# Editing a nanobody against a thioesterase domain-containing protein

The target was a thioesterase domain-containing protein from Alphaproteobacteria, possibly a single domain of it.

Target sequence: MSENTPSKPQLVTEGAFANWSTWGNGSDPFETLTGPFYMKPLPEGGYICAFMPEERHCNGMGNIHGGCLMTFADFALFAHCHDYMNEQPCVTMQFESQFVGGAKAGLLIESTAEIVRATRTMLFVRGVLSQVSKPVLAYSAILKRIGM

Starting nanobody, numbered sequentially along the chain: QVQLVESGGGLVQAGGSLRLSCAASGRTSSIWQVGWFRQAQGKEREFVATIYLRVDVAYYTNSVKGRFTISRDDATNTVYLQMNSLKPEDTAIYYCAARLASTPVLTDDYDKVFYWGQGTQVTVSS

Predicted complex (target, then binder):
């Protein structure tokens, strides 16, 4: 059985996201395809998450695809919870979202979140995606720690 | 827990330039986003420009692109708005605003997510 430990995110060394980290540099195949998505620790603890959407992230109407937003939110769940995971594998057990506004390519999308409750096996999280000070997607989720 | 002080406003002829400053104090290491907004007499406050302090990204409203530049000096916790080629339509009170990284954007109401300075008057005469 292959190991179920999550890969460490890789440091970004150049560009607008220099000194941020990502799994979208090969270590996560889907985030490499759909991202890259970025995380950065905050001085007070916790993380902020962001990415720069491009035309390839758009739906046929020219807005950012809802699936892309949900994929970024799923990435952000793991990033926001990073310090609670102790490098143990986790899975998304429950995810729900409300699409509250459209988003456009070329404008930064960010996620902020709070961990509502952390138990021995579960993390209860809620957050919001926004673009240039406008809310885009509200989400909540449960991450479950899994053993090997 | 963040205080913002604007300076650099004044009276200028059309075509001229001004540089606004926004000096931040308090929990400055927690600031994620700084923006400039303006409010002309009888109108609603509008977005002018924003800069993100931990990623190399800045945005401008269409009417100021190419004329205004937002920049920062991290050593002094100051954000600048360089305003060139000023037009009478740029006349307004200019406000500096800051958002902490921990503040989620749950609303379109900027007053609920930003800390605000007192504003500085810019008057562009024709």
């Amino acid at each position: 059985m292959s190991e179920n430990t999550p890969s460490k995110p890789q440091l970004v060394t150049e560009g607008a996201f220099a000194n941020w980290s990502t799994w979208g540099n090969g270590s996560d195949p889907f985030e490499t395809l759909t991202g890259p998505f970025y995380m950065k620790p905050l001085p007070e603890g916790g993380y902020i998450c962001a990415f720069m959407p491009e035309e390839r992230h758009c739906n046929g109407m020219g807005n950012i695809h809802g699936g892309c937003l949900m994929t970024f939110a799923d990435f952000a769940l793991f990033a926001h919870c990073h310090d609670y995971m102790n490098e143990q594998p986790c899975v998304t057990m429950q995810f729900e979202s409300q699409f509250v506004g459209g988003a456009k390519a070329g404008l930064l999308i960010e996620s902020t979140a709070e961990i509502v409750r952390a138990t021995r096996t579960m993390l209860f999280v809620r957050g919001v995606l926004s673009q240039v000070s406008k809310p885009v997607l509200a989400y909540s989720a449960i991450l479950k720690r899994i053993g090997m | 827990q963040v205080q913002l002080v604007e300076s650099g406003g004044g009276l200028v002829q059309a075509g001229g330039s001004l540089r606004l400053s926004c000096a931040a104090s308090g929990r400055t290491s927690s600031i994620w986003q700084v923006g400039w907004f303006r409010q002309a007499q009888g109108k609603e406050r509008e977005f002018v420009a924003t800069i993100y302090l931990r990623v190399d990204v800045a945005y401008y409203t269409n009417s100021v692109k190419g004329r205004f530049t937002i920049s920062r000096d991290d050593a002094t916790n100051t954000v600048y708005l360089q305003m060139n080629s000023l037009k009478p339509e740029d006349t307004a009170i200019y406000y500096c605003a800051a958002r902490l990284a921990s503040t989620p954007v749950l609303t379109d109401d900027y007053d609920k997510v930003f800390y605000w300075g007192q504003g500085t008057q810019v008057t562009v005469s024709s």

All structures and binding effects described here were computed, and none was tested experimentally.

## 1. Mutant P104I

Binder Pro104, in CDR3, only grazed target Thr112. With isoleucine there, predicted affinity was essentially unchanged, and the parent sequence was kept. Ile104 lay against target Thr112, Ala113, Glu114 and Val128, and the binder's Val105 backbone hydrogen-bonded to Thr112. Losses nearby may have offset these gains: binder Val105 left target Lys134, and binder Leu106 left Val128.

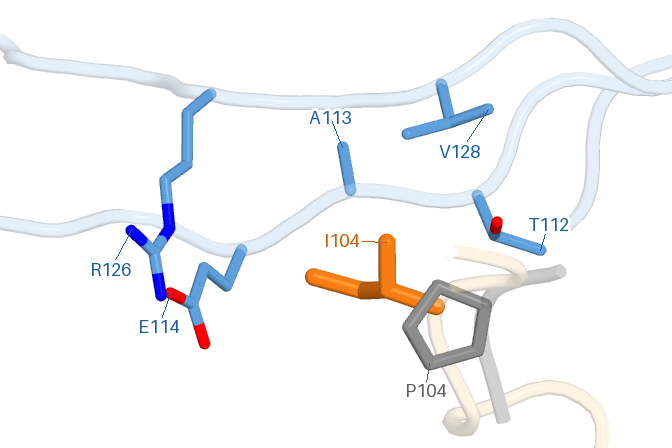
P104I near target Thr112, Glu114 and Val128, with the old side chain gray, the new one orange and target residues blue. These views use one predicted model apiece and draw its polar contacts as dashes; a bond that most other predictions lack is treated as absent in the text.

## 2. Mutant R54P, V55M

In CDR2, binder Arg54 touched target Lys40 and Pro43 and hydrogen-bonded through its backbone to target Trp20. Binder Val55 sat against target Ala16, Phe17 and Trp20. The calculation strongly disfavored the pair, which was dropped. Pro54 made no lasting contact, while Met55 traded Ala16 for target Leu108. Proline lacks an amide hydrogen and constrains the backbone, which may explain the lost bond, though neither edit was tested alone.

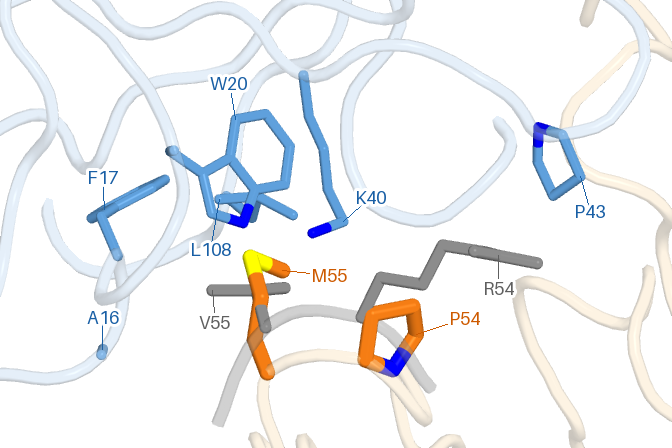
R54P and V55M with target Ala16, Phe17, Trp20 and Lys40.

## 3. Mutant S29D, Y52P

Binder Ser29 in CDR1 brushed target Pro43, and binder Tyr52 in CDR2 rested on target Leu108. This mutant was a far poorer predicted binder and was discarded. Asp29 held no stable contact, and Pro52 scarcely reached the target. Binder Ser30 and Trp32 lost their hydrogen bonds to target Glu44 and Glu110, respectively. Proline may have disturbed the loops, or aspartate may have been repelled by Glu44.

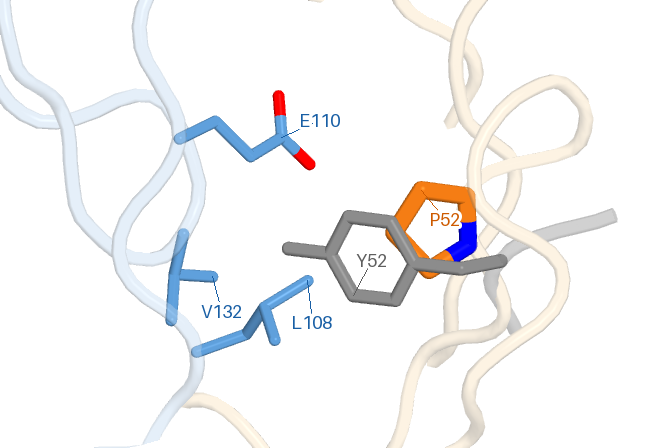
Y52P with target Leu108, Glu110 and Val132.

## 4. Mutant R54Y, F114S

These edits replaced binder Arg54, beside target Trp20, Lys40 and Pro43, and binder Phe114, a CDR3 residue touching target Ser133. Predicted affinity stayed about level, so the parent sequence remained. Tyr54 preserved the backbone bond to Trp20 and the Lys40 contact, while Ser114 lost touch with the target. Apparently neither the arginine's charge nor the phenylalanine's ring was essential here.

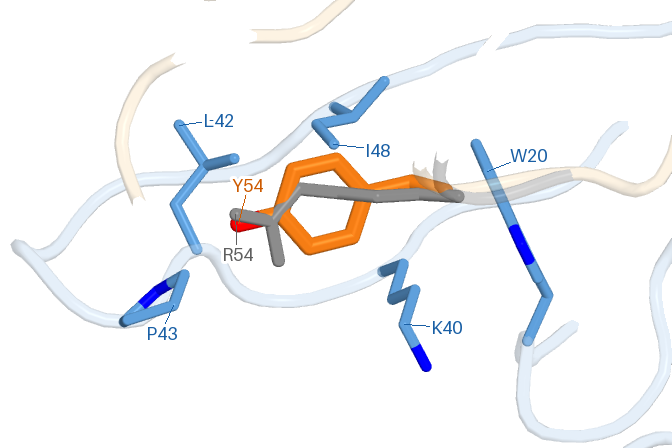
R54Y with target Trp20, Lys40 and Pro43.

## 5. Mutant Y59I, F114A

Binder Tyr59 in CDR2 covered target Leu107, Leu108 and Val132 and hydrogen-bonded to the Leu108 backbone; binder Phe114 met target Ser133. By the model, the mutant was much less likely to bind, and it was dropped. No reliable binding orientation emerged. Since serine had been tolerated at 114, losing the tyrosine's ring and hydroxyl was the likelier cause.

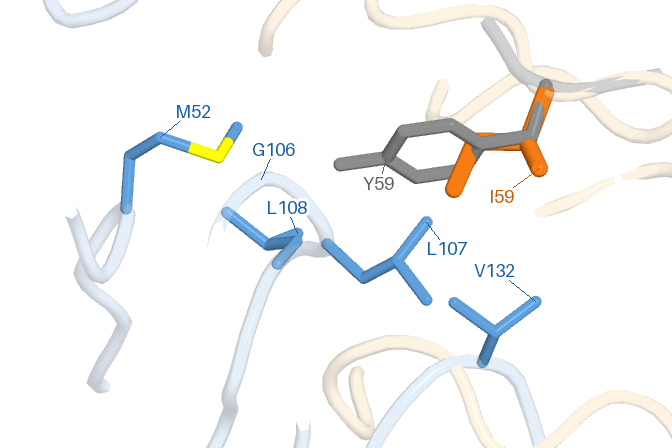
Y59I overlaid on the parent's pose, with target Leu107, Leu108 and Val132.

## 6. Mutant Y52T

Threonine replaced binder Tyr52, which leaned on target Leu108. Predicted affinity decreased sharply, and the edit was not kept. The nanobody could not be placed with confidence. The old contact alone hardly explained so large an effect; the ring may also have supported the surrounding binder loops.

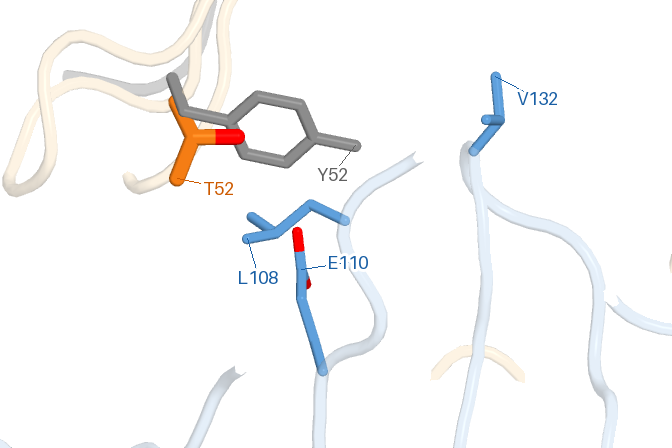
Y52T with target Leu108, Glu110 and Val132.

## 7. Mutant R54V, Y59T

Binder Arg54 and Tyr59 supplied CDR2's hydrogen bonds to target Trp20 and Leu108. Replacing both was heavily disfavored by the calculation, and the parent sequence stood. Val54 and Thr59 only skimmed the surface, and both bonds disappeared, as did that between binder Ser30 and target Glu44. These short, branched side chains probably fitted poorly, but their effects could not be separated.

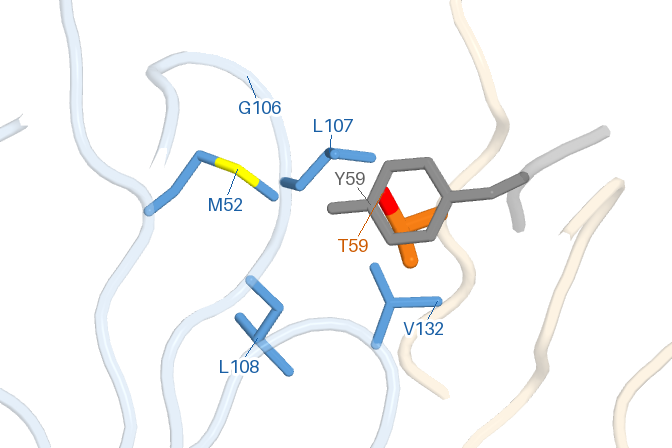
Y59T with target Met52, Gly106, Leu107 and Leu108.

## 8. Mutant S30K, Y59I

Binder Ser30 in CDR1 hydrogen-bonded to target Glu44, and binder Tyr59 lay across target Leu107, Leu108 and Val132. The result was a poorer predicted binder, also set aside. Lys30 formed no salt bridge with Glu44, nor any other persistent contact. Ile59 still touched both leucines but lacked the hydrogen bond, and binder Arg54 lost its bond to target Trp20. Hydrophobic contact alone seemed insufficient at 59, although Lys30 may have contributed.

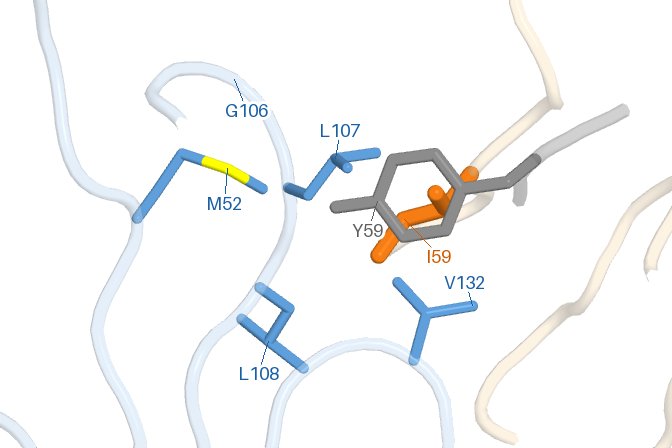
Y59I with target Leu107, Leu108 and Val132.

## 9. Mutant S102N

Binder Ser102 in CDR3 had no regular partner on the target. The calculation was indifferent to asparagine, so serine stayed. Asn102 likewise stood clear of the target, which probably explained the neutral result.

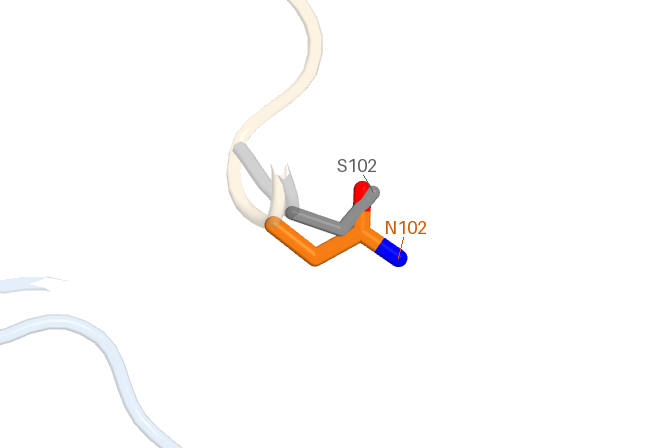
S102N, with no target residue close enough to be drawn.

## 10. Mutant V55Q, R99E

Binder Val55 occupied the hydrophobic patch of target Ala16, Phe17 and Trp20, while binder Arg99 in CDR3 formed a salt bridge with target Glu110. Predicted affinity fell steeply, and both edits were dropped. The nanobody adopted a different pose, with Gln55 against target Pro41 and Tyr47 and Glu99 paired with target Lys40. Charge repulsion from Glu110, a polar group on a nonpolar patch, or both could have displaced it.

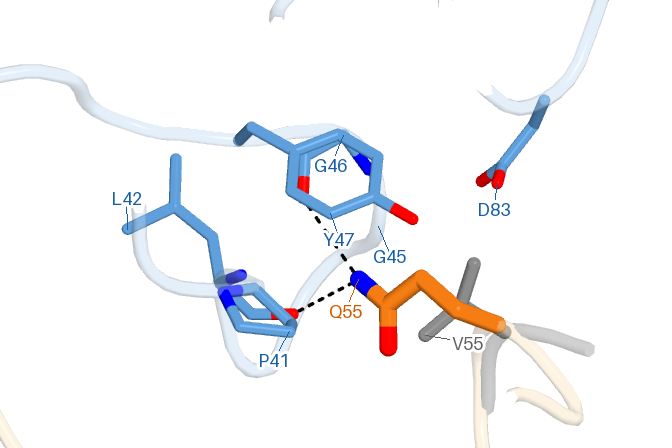
V55Q, with the parent binder overlaid on the mutant's pose, near target Pro41, Leu42, Gly46 and Tyr47.

## 11. Mutant P104I, L106Y

In CDR3, binder Pro104 lightly touched target Thr112, and binder Leu106 contacted target Val128. The calculation favored this mutant, which became the parent sequence. Ile104 spread over target strand residues Ala113, Glu114 and Val128, and the binder's Val105 backbone bonded to Thr112. Because P104I alone had been neutral, the gain appeared to require Tyr106, alone or in combination. Its faint contacts with target Val128 and Pro135 did not explain why.

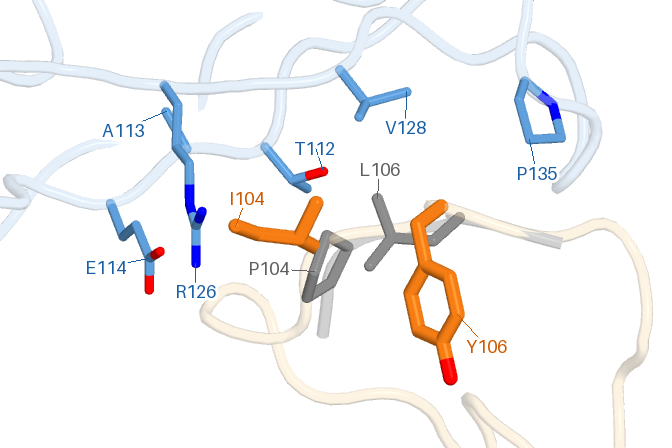
P104I and L106Y with target Thr112, Ala113, Glu114, Val128 and Pro135.

## 12. Mutant V55K, V57A

Binder Val55 nestled against target Ala16, Phe17 and Trp20, and binder Val57 against target Met52. Binding became far less likely, by the model, and neither edit was retained. No convincing complex formed. Placing a charge on the aromatic patch was plausibly costly, and alanine may have been too short to reach Met52.

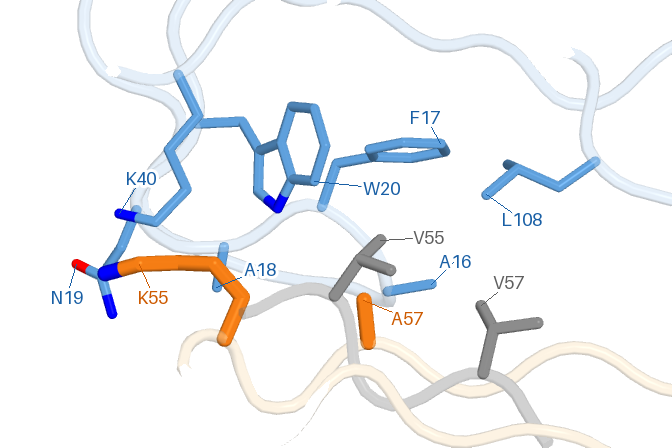
V55K and V57A with target Ala16, Phe17 and Trp20.

## 13. Mutant I104P, F114H

Binder Ile104, lying on target Ala113, Glu114 and Val128, reverted to proline, while histidine replaced binder Phe114 beside target Ser133. This made a much poorer predicted binder, and the parent sequence was kept. Its placement on the target was uncertain. Pro104 and a substitution at 114 had each been tolerated earlier, so the old contacts offered no full explanation. Proline might have suited Tyr106 poorly, or histidine itself might have been unfavorable.

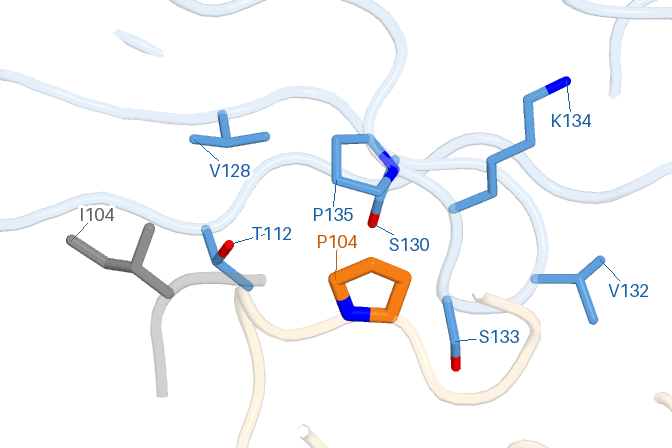
I104P overlaid on the parent's pose, with target Thr112, Val128 and Ser130.

## 14. Mutant S30I, R54L

Binder Ser30 hydrogen-bonded to target Glu44; binder Arg54 touched target Lys40 and bonded through its backbone to target Trp20. Predicted affinity increased, and both edits entered the parent sequence. Ile30 exchanged the hydrogen bond for packing against target Pro43 and Glu44. Leu54 kept the backbone bond and also pressed against Trp20. Added nonpolar contact or removal of a positive charge near Lys40 may have helped, but neither edit was isolated.

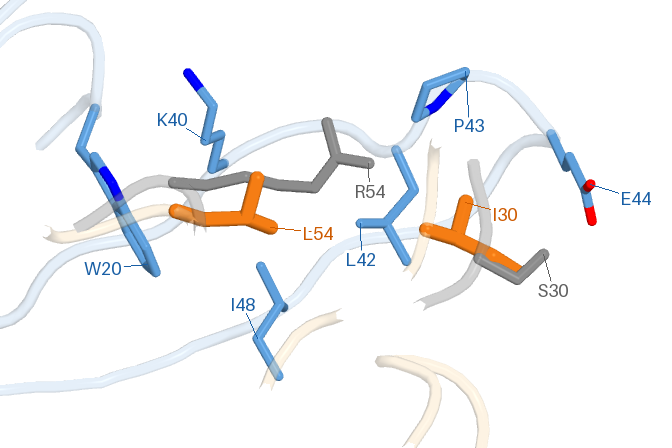
S30I and R54L with target Trp20, Lys40, Pro43 and Glu44.

## 15. Mutant Q33L

Binder Gln33 in CDR1 hydrogen-bonded to target Ser133. Leucine gave a better predicted binder and was carried forward. Leu33 hardly reached Ser133, but binder Arg99 now bonded to that serine, and binder Asp56 made a backbone-to-backbone hydrogen bond with target Ala16. The benefit was therefore probably indirect, arising as neighboring loops settled.

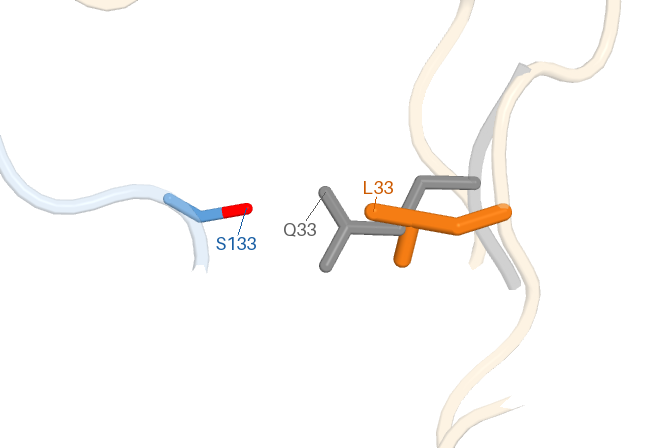
Q33L with target Ser133.

## The resulting design and the target's preferences

The best design combined S30I, Q33L, R54L, P104I and L106Y. It was a far better predicted binder than the starting nanobody, with a confidently modeled interface.

Final sequence: QVQLVESGGGLVQAGGSLRLSCAASGRTSIIWLVGWFRQAQGKEREFVATIYLLVDVAYYTNSVKGRFTISRDDATNTVYLQMNSLKPEDTAIYYCAARLASTIVYTDDYDKVFYWGQGTQVTVSS

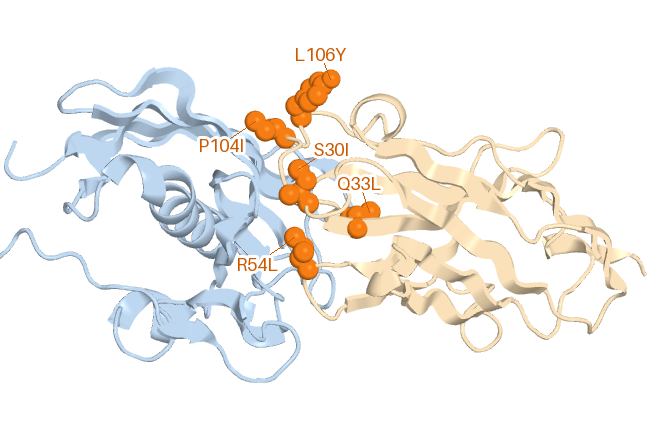
The final complex, with the target pale blue, the binder pale orange and side chains that differ from the start as orange spheres.

The predictions favored an aromatic and hydrophobic center. Binder Trp32 lay against target Trp20, Ile48 and Leu108, binder Tyr52 against Leu108, and binder Tyr59 against target Leu107 while bonding to the Leu108 backbone. Binder Val55 covered target Ala16, Phe17 and Trp20, and binder Val57 met target Met52. Target Glu110 took a hydrogen bond from Trp32 and a salt bridge from binder Arg99.

Around this center, the calculation favored nonpolar side chains at binder positions 30 and 33, a residue such as leucine at 54 that preserved the backbone bond to Trp20, and Ile104 together with Tyr106 beside the target's strands. Disfavored mutants replaced either CDR2 tyrosine, put proline at 52 or 54, placed longer or polar residues at 55, reversed the charge at 99, or combined Pro104 with His114. Most of these edits came in pairs, so their individual costs remained uncertain.